Substitutions in a nanobody against a MoaD/ThiS family protein

The target, a MoaD/ThiS family protein from Actinomycetota: MATVRIPPPLRSETAGEPEIAASGETVRGVLGDVAARFPALGRQVMSEGEVARFVNVYVGGEDIRTLSGLDTPVEEGTTIILLPAVAGGLD

The starting nanobody: EVQLAESGGGLVEPGGSLRLSCAASGRILMIFESGWGRQAPGKQRELVATINYKGIIKYVDSVKGRFTISRDNAKNTVYLQMNSLKPEDTAVYYCNADGVDISLNFYKSWGQGTQVTVSS

The site is largely nonpolar. The binder's Phe32 (CDR1), Tyr53 (CDR2) and Phe106 (CDR3) cover target prolines 7, 8, 9 and 84. Binder Met30 lies against target Pro84 and Val86, Val100 against target Leu83, and Leu104 against target Tyr58, Gly61 and Ile81. Numbering is sequential along each chain and follows no antibody scheme. All structures and effects here are a model's predictions, plausible but untested by experiment.

With phenylalanine in place of Val100 and tyrosine in place of Phe106, the binder's predicted affinity is lower. Both original residues touch target Leu83, and the mutant has no reliable pose. The added bulk may crowd that spot.

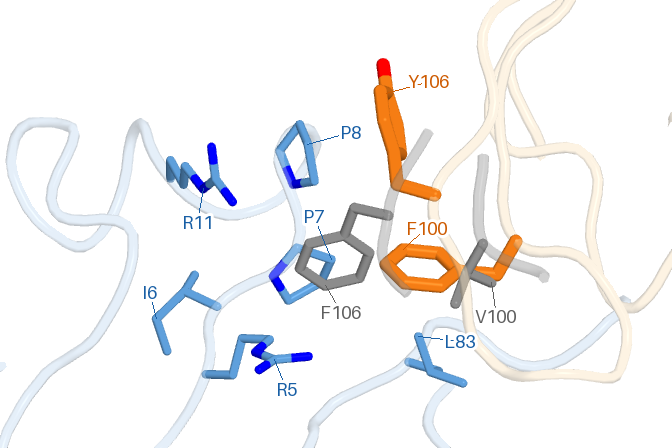
Phe100 and Tyr106 near target Pro7, Pro8 and Leu83, with old side chains gray, new ones orange and target residues blue. These views use one predicted model apiece and draw its polar contacts as dashes; the text counts only contacts that most of the models share.

Tyrosine in place of Phe32 leaves predicted affinity about the same. The ring keeps target Pro8, Pro9 and Pro84 but leaves Pro7. Binder Tyr53 and Lys54 reach target Phe54, while contacts with target Val86 and Ile6 lapse. Gains and losses seem to cancel, and the starting sequence remains the working design.

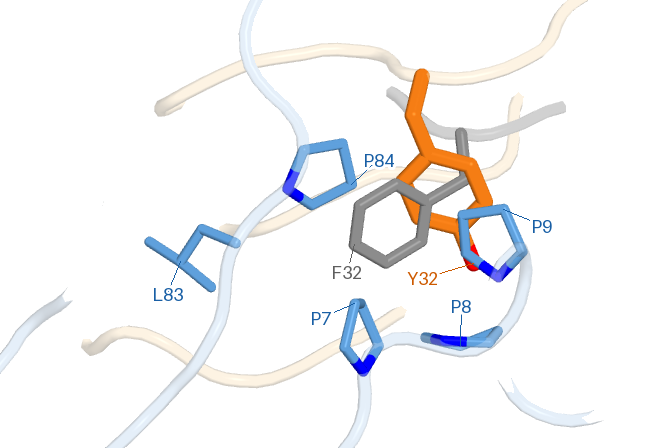
Tyrosine in place of Phe32, by target Pro7, Pro8, Pro9 and Pro84.

Valine in place of Tyr53 is predicted to be harmful. Tyrosine rests on target Pro9 and Pro84, whereas the mutant cannot be placed with confidence. Aromatic rings stack well on prolines, and valine probably covers too little of them.

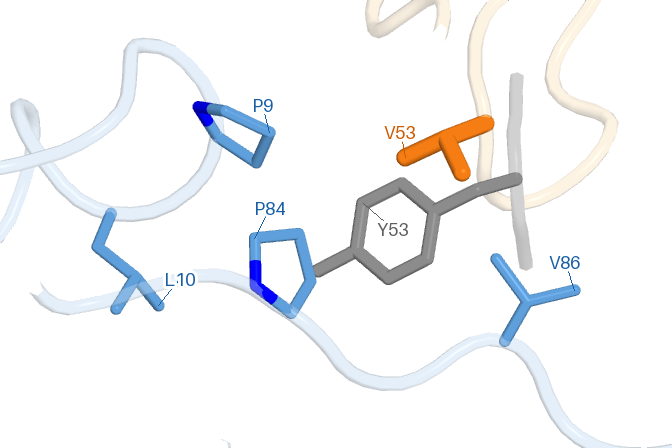
Valine in place of Tyr53, by target Pro9 and Pro84.

Lysine in place of Tyr53, isoleucine in place of Leu104 and lysine in place of Phe106 together lower predicted affinity. Two rings that covered the target's prolines become flexible, charged chains, which may explain why no clear binding mode emerges.

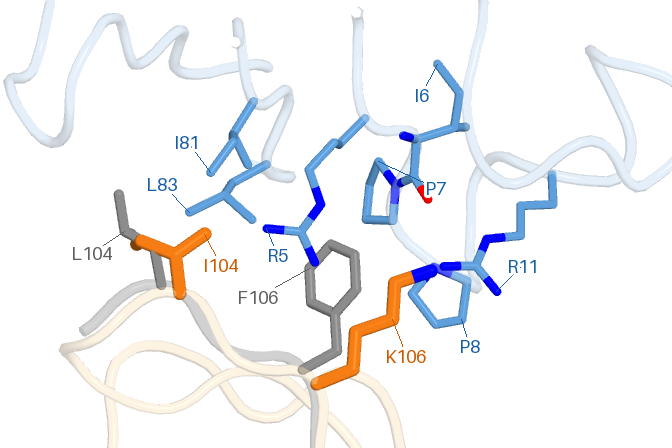
Ile104 and Lys106 overlaid on the earlier pose, near target Pro7, Pro8 and Ile81.

With isoleucine in place of Leu29 and threonine in place of Ile57, the modelled interface deteriorates. Leu29 only grazes target Leu83 and Ile57 has no lasting contact, so the contacts do not explain why the pose becomes uncertain.

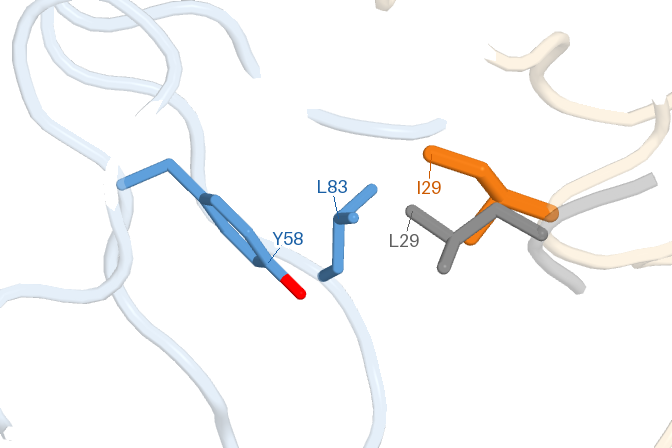
Isoleucine in place of Leu29, by target Tyr58 and Leu83.

For the mutant with arginine in place of Met30 and tyrosine in place of Phe32, predicted affinity rises. Arg30 keeps methionine's contact with target Val86, hydrogen bonds to target Asn56 and the backbone of Leu83 and Pro84, and forms a salt bridge with target Asp91. Tyr32 sits on target Pro9, Pro84 and Val86 and also bonds to the Pro84 backbone. Since Tyr32 alone changed little, the gain probably comes from arginine or from the pairing. Both enter the working design.

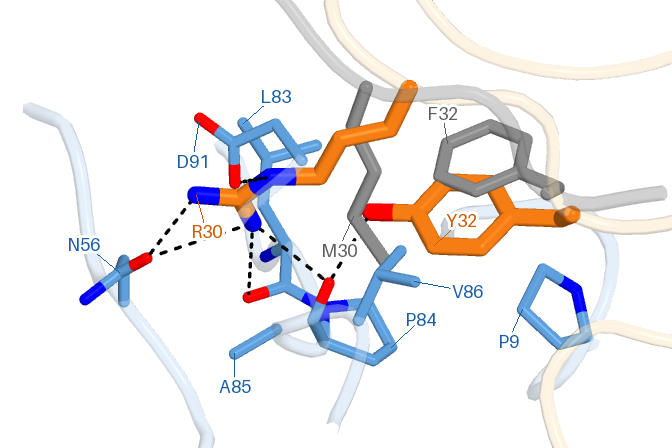
Arg30 and Tyr32 near target Asn56, Pro84, Val86 and Asp91.

Serine in place of Tyr53 and tryptophan in place of Leu104 make predicted affinity much lower. No dependable pose remains. Serine may leave target Pro9, Pro84 and Val86 less covered, and tryptophan may be too large for leucine's space by target Tyr58, Gly61 and Ile81.

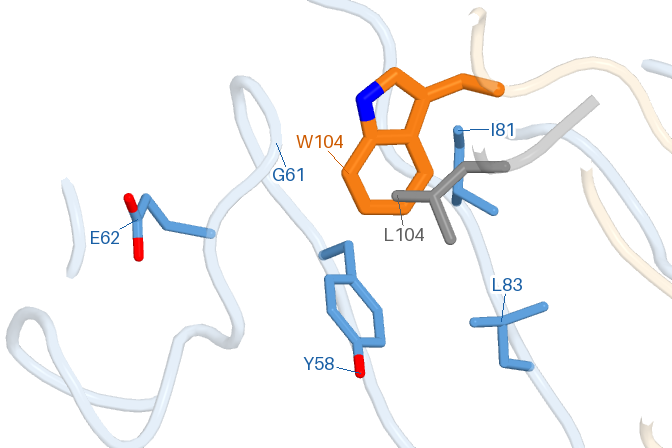
Tryptophan in place of Leu104, by target Tyr58, Gly61 and Ile81.

With tyrosine in place of Arg30, tryptophan in place of Leu104 and leucine in place of Phe106, predicted affinity falls sharply. The mutant gives up arginine's charged, hydrogen-bonding tip and reshapes two nonpolar CDR3 contacts. Its placement is unresolved, and the three effects cannot be separated.

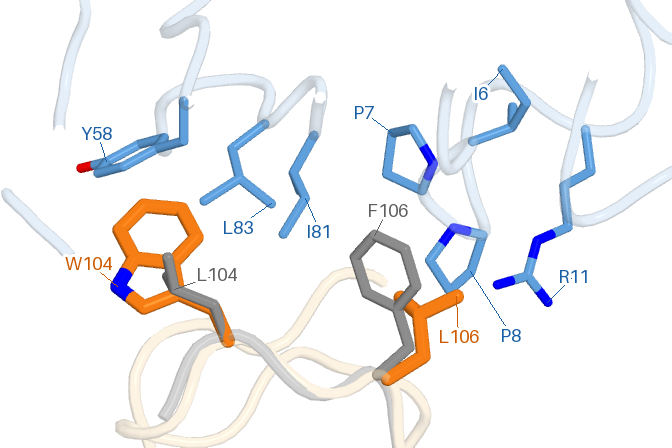
Trp104 and Leu106 overlaid on the earlier pose, near target Pro8, Tyr58 and Leu83.

Arginine in place of Tyr53 is predicted to be very harmful. Packing on target Pro9, Pro84 and Val86 gives way to an uncertain pose. Long, charged arginine and short, nonpolar valine both do worse than tyrosine, suggesting that this surface prefers a ring.

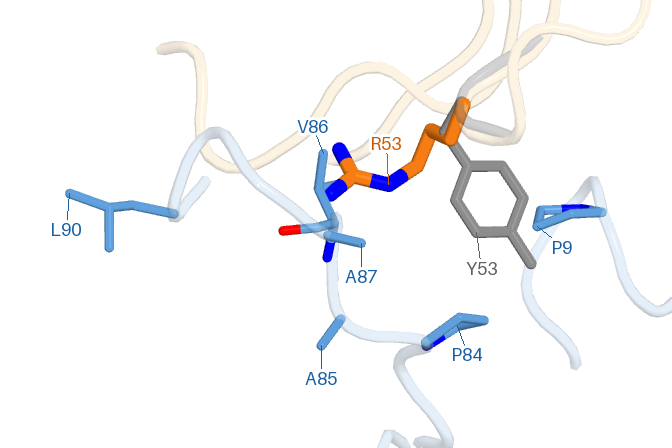
Arg53 overlaid on the earlier pose, near target Pro9, Pro84 and Val86.

With methionine in place of Ile31, alanine in place of Gly55 and glutamate in place of Asn105, the modelled interface improves. Asparagine only brushed target Arg5, whereas negatively charged glutamate forms a salt bridge with it. Met31 and Ala55 make marginal contacts, and the backbone of target Ala87 gains hydrogen bonds to binder Asn73 and the Tyr53 backbone. The salt bridge is a plausible cause, though no mutant isolates it. All three substitutions are carried forward.

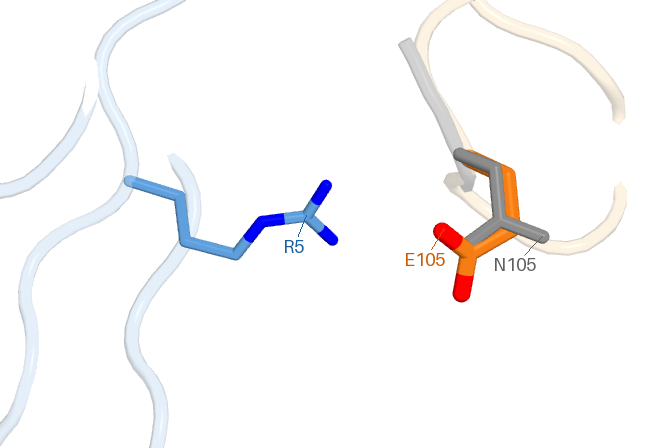
Glutamate in place of Asn105, by target Arg5.

Leucine in place of Tyr32, arginine in place of Leu104 and valine in place of Phe106 lower predicted affinity greatly. Two rings leave the target's prolines and a charge arrives at the position facing target Ile81. Any of these could account for the lack of a settled pose.

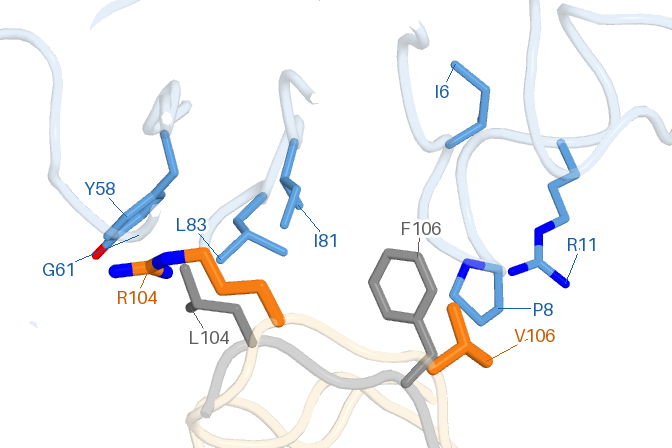
Arg104 and Val106 overlaid on the earlier pose, near target Pro8, Tyr58 and Ile81.

Given phenylalanine in place of both Arg30 and Tyr32, and tyrosine in place of Gly99, the modelled interface deteriorates badly. Phenylalanine side chains cannot hydrogen bond to target Asn56 or the Pro84 backbone, which may be why the mutant docks unconvincingly. Gly99 had no regular contact, but a large residue there could distort CDR3.

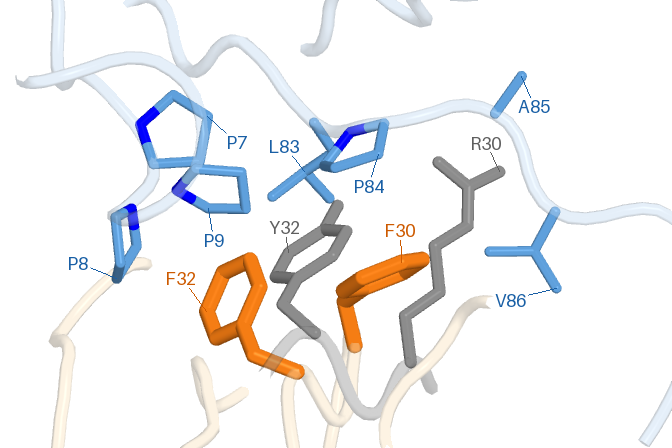
Phe30 and Phe32 near target Pro9, Pro84 and Val86.

The combination of phenylalanine in place of Tyr53 and leucine in place of both Val100 and Phe106 is predicted to be very harmful. Position 53 loses only its hydroxyl, while both CDR3 substitutions change the shapes meeting target Leu83. With no trustworthy pose, each one's share is unclear.

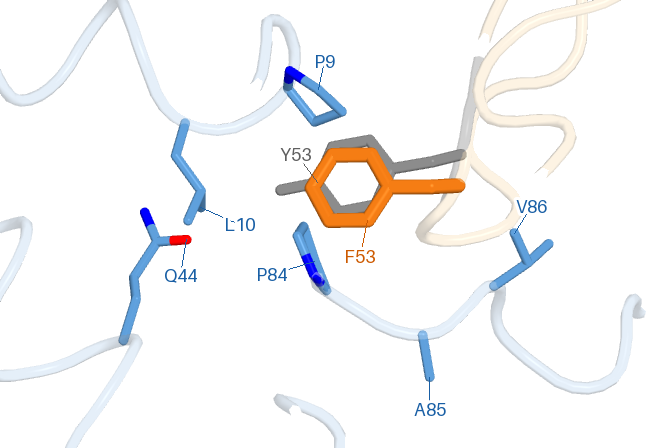
Phenylalanine in place of Tyr53, by target Pro9, Pro84 and Val86.

With phenylalanine in place of Tyr53, asparagine in place of Lys54 and histidine in place of Phe106, predicted affinity is far lower. Lys54 hardly met target Ala87, but Phe106 lay along target residues 5 to 8 and Leu83. The new pose is ill defined, perhaps because histidine's smaller, more polar ring suits that patch poorly.

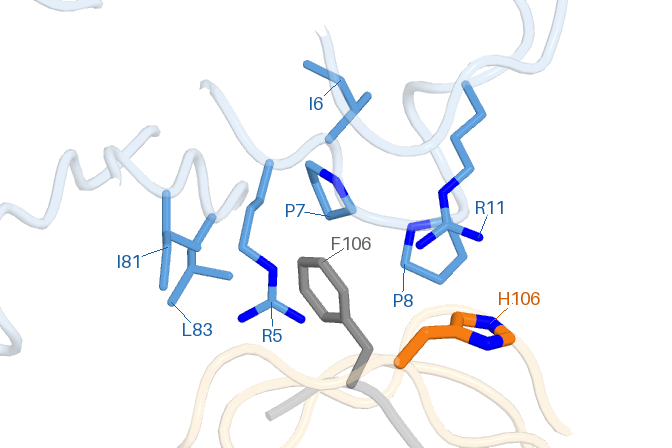
His106 overlaid on the earlier pose, near target Pro7, Pro8 and Leu83.

When the binder has serine in place of Tyr32 and phenylalanine in place of Glu105, predicted affinity falls steeply. The ring on target Pro9 and Pro84 goes, as does the charge paired with target Arg5. Either loss could leave the complex as uncertain as it is.

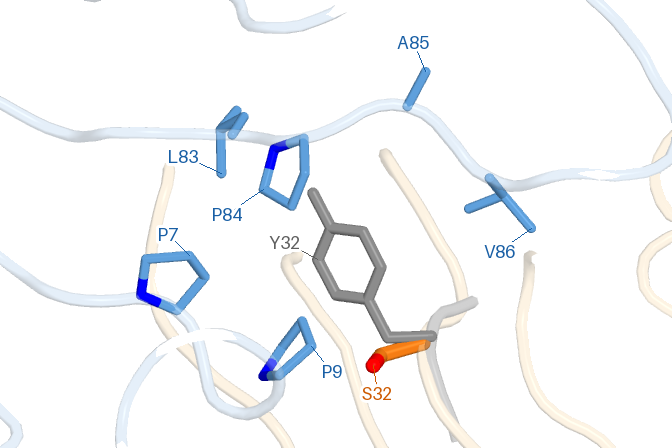
Ser32 overlaid on the earlier pose, near target Pro9, Pro84 and Val86.

Valine in place of Tyr32 with tyrosine in place of Lys54 makes the modelled interface deteriorate severely. The mutant finds no firm position. Valine lacks tyrosine's reach and hydroxyl for engaging target Pro84, though a bulky ring at the lightly engaged binder position 54 may also interfere.

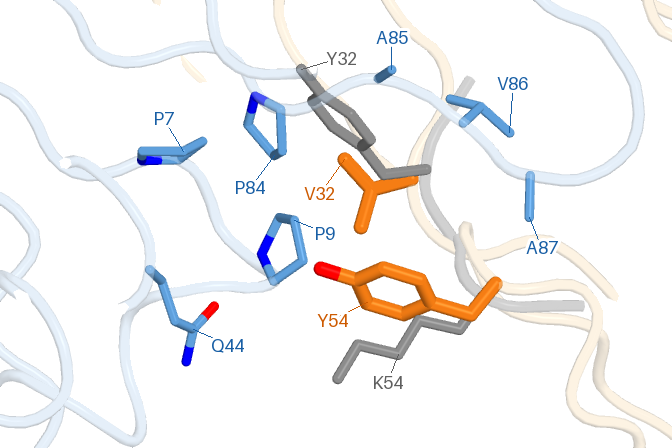
Val32 and Tyr54 overlaid on the earlier pose, near target Pro9, Pro84 and Ala87.

Lysine in place of Arg30 plus aspartate in place of Leu104 is predicted to be strongly harmful. No credible pose results. Lysine keeps the charge but probably cannot span target Asn56 and the nearby backbone as arginine's forked tip does, and aspartate brings a charge to the nonpolar patch at target Tyr58 and Ile81.

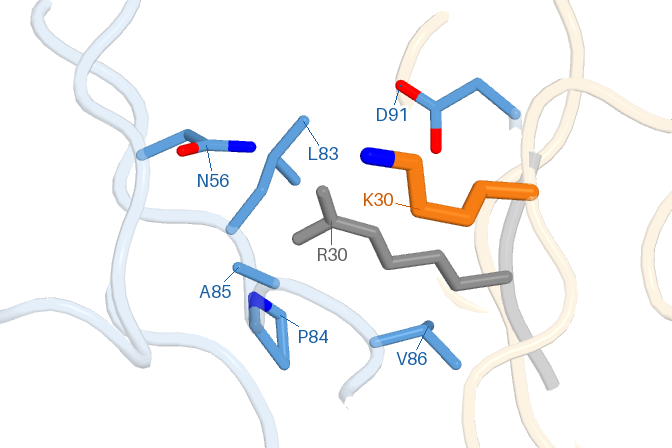
Lysine in place of Arg30, by target Asn56, Pro84 and Asp91.

With leucine in place of Phe106 alone, predicted affinity is much lower. Phenylalanine touched target Arg5, Ile6, Pro7, Pro8 and Leu83, and without it the binder cannot be reliably positioned. Being nonpolar is apparently not enough here. This substitution could by itself explain the two earlier mutants that contained it.

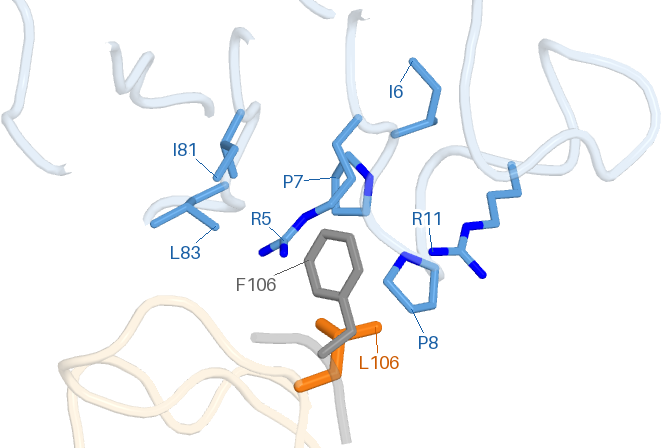
Leucine in place of Phe106, by target Ile6, Pro7, Pro8 and Leu83.

With phenylalanine in place of Leu29, predicted affinity rises sharply. Leucine only skimmed target Tyr58 and Leu83, whereas the longer, flat ring rests against both, probably filling a gap. Binder Tyr53 and Lys54 also gain contact with target Phe54. In exchange, Arg30 loses its bond to the target's Leu83 backbone, and Tyr32 loses its bond to target Pro84 and its contact with Val86. Phe29 joins the working design.

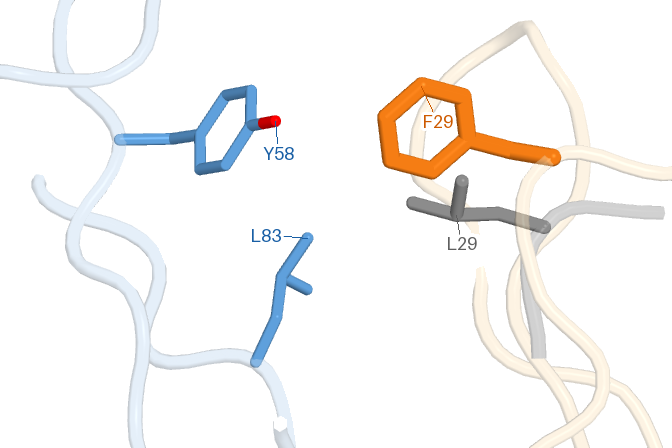
Phenylalanine in place of Leu29, by target Tyr58 and Leu83.

The best design overall carries Phe29, Arg30, Met31, Tyr32, Ala55 and Glu105. Its interface is confidently modelled, and its predicted affinity is far higher than at the start.

Its sequence: EVQLAESGGGLVEPGGSLRLSCAASGRIFRMYESGWGRQAPGKQRELVATINYKAIIKYVDSVKGRFTISRDNAKNTVYLQMNSLKPEDTAVYYCNADGVDISLEFYKSWGQGTQVTVSS

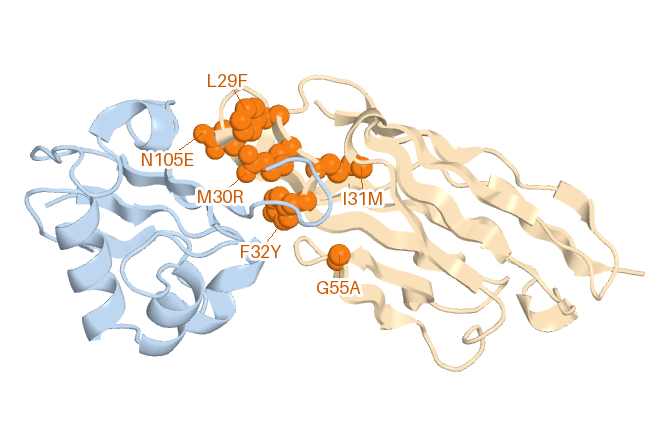
The whole final complex, with the target pale blue, the binder pale orange and substituted side chains as orange spheres.

The predictions favor a binder that covers this target's nonpolar surface with aromatic rings: tyrosine at 53 and tyrosine or possibly phenylalanine at 32 over target Pro9 and Pro84, phenylalanine at 106 over target Pro7, Pro8 and Leu83, and phenylalanine at 29 against target Tyr58 and Leu83. Single substitutions support the choices at 29, 53 and 106 most directly. Binder Val100 and Leu104 complete the packing, although they were only ever changed alongside other residues.

Around that core, the predictions favor polar side chains with specific partners: arginine at 30 for target Asn56 and the Pro84 backbone, and glutamate at 105 for target Arg5. They disfavor trading the rings for small, aliphatic or charged side chains and, less certainly, adding bulk at binder position 100 or bulk or charge at 104.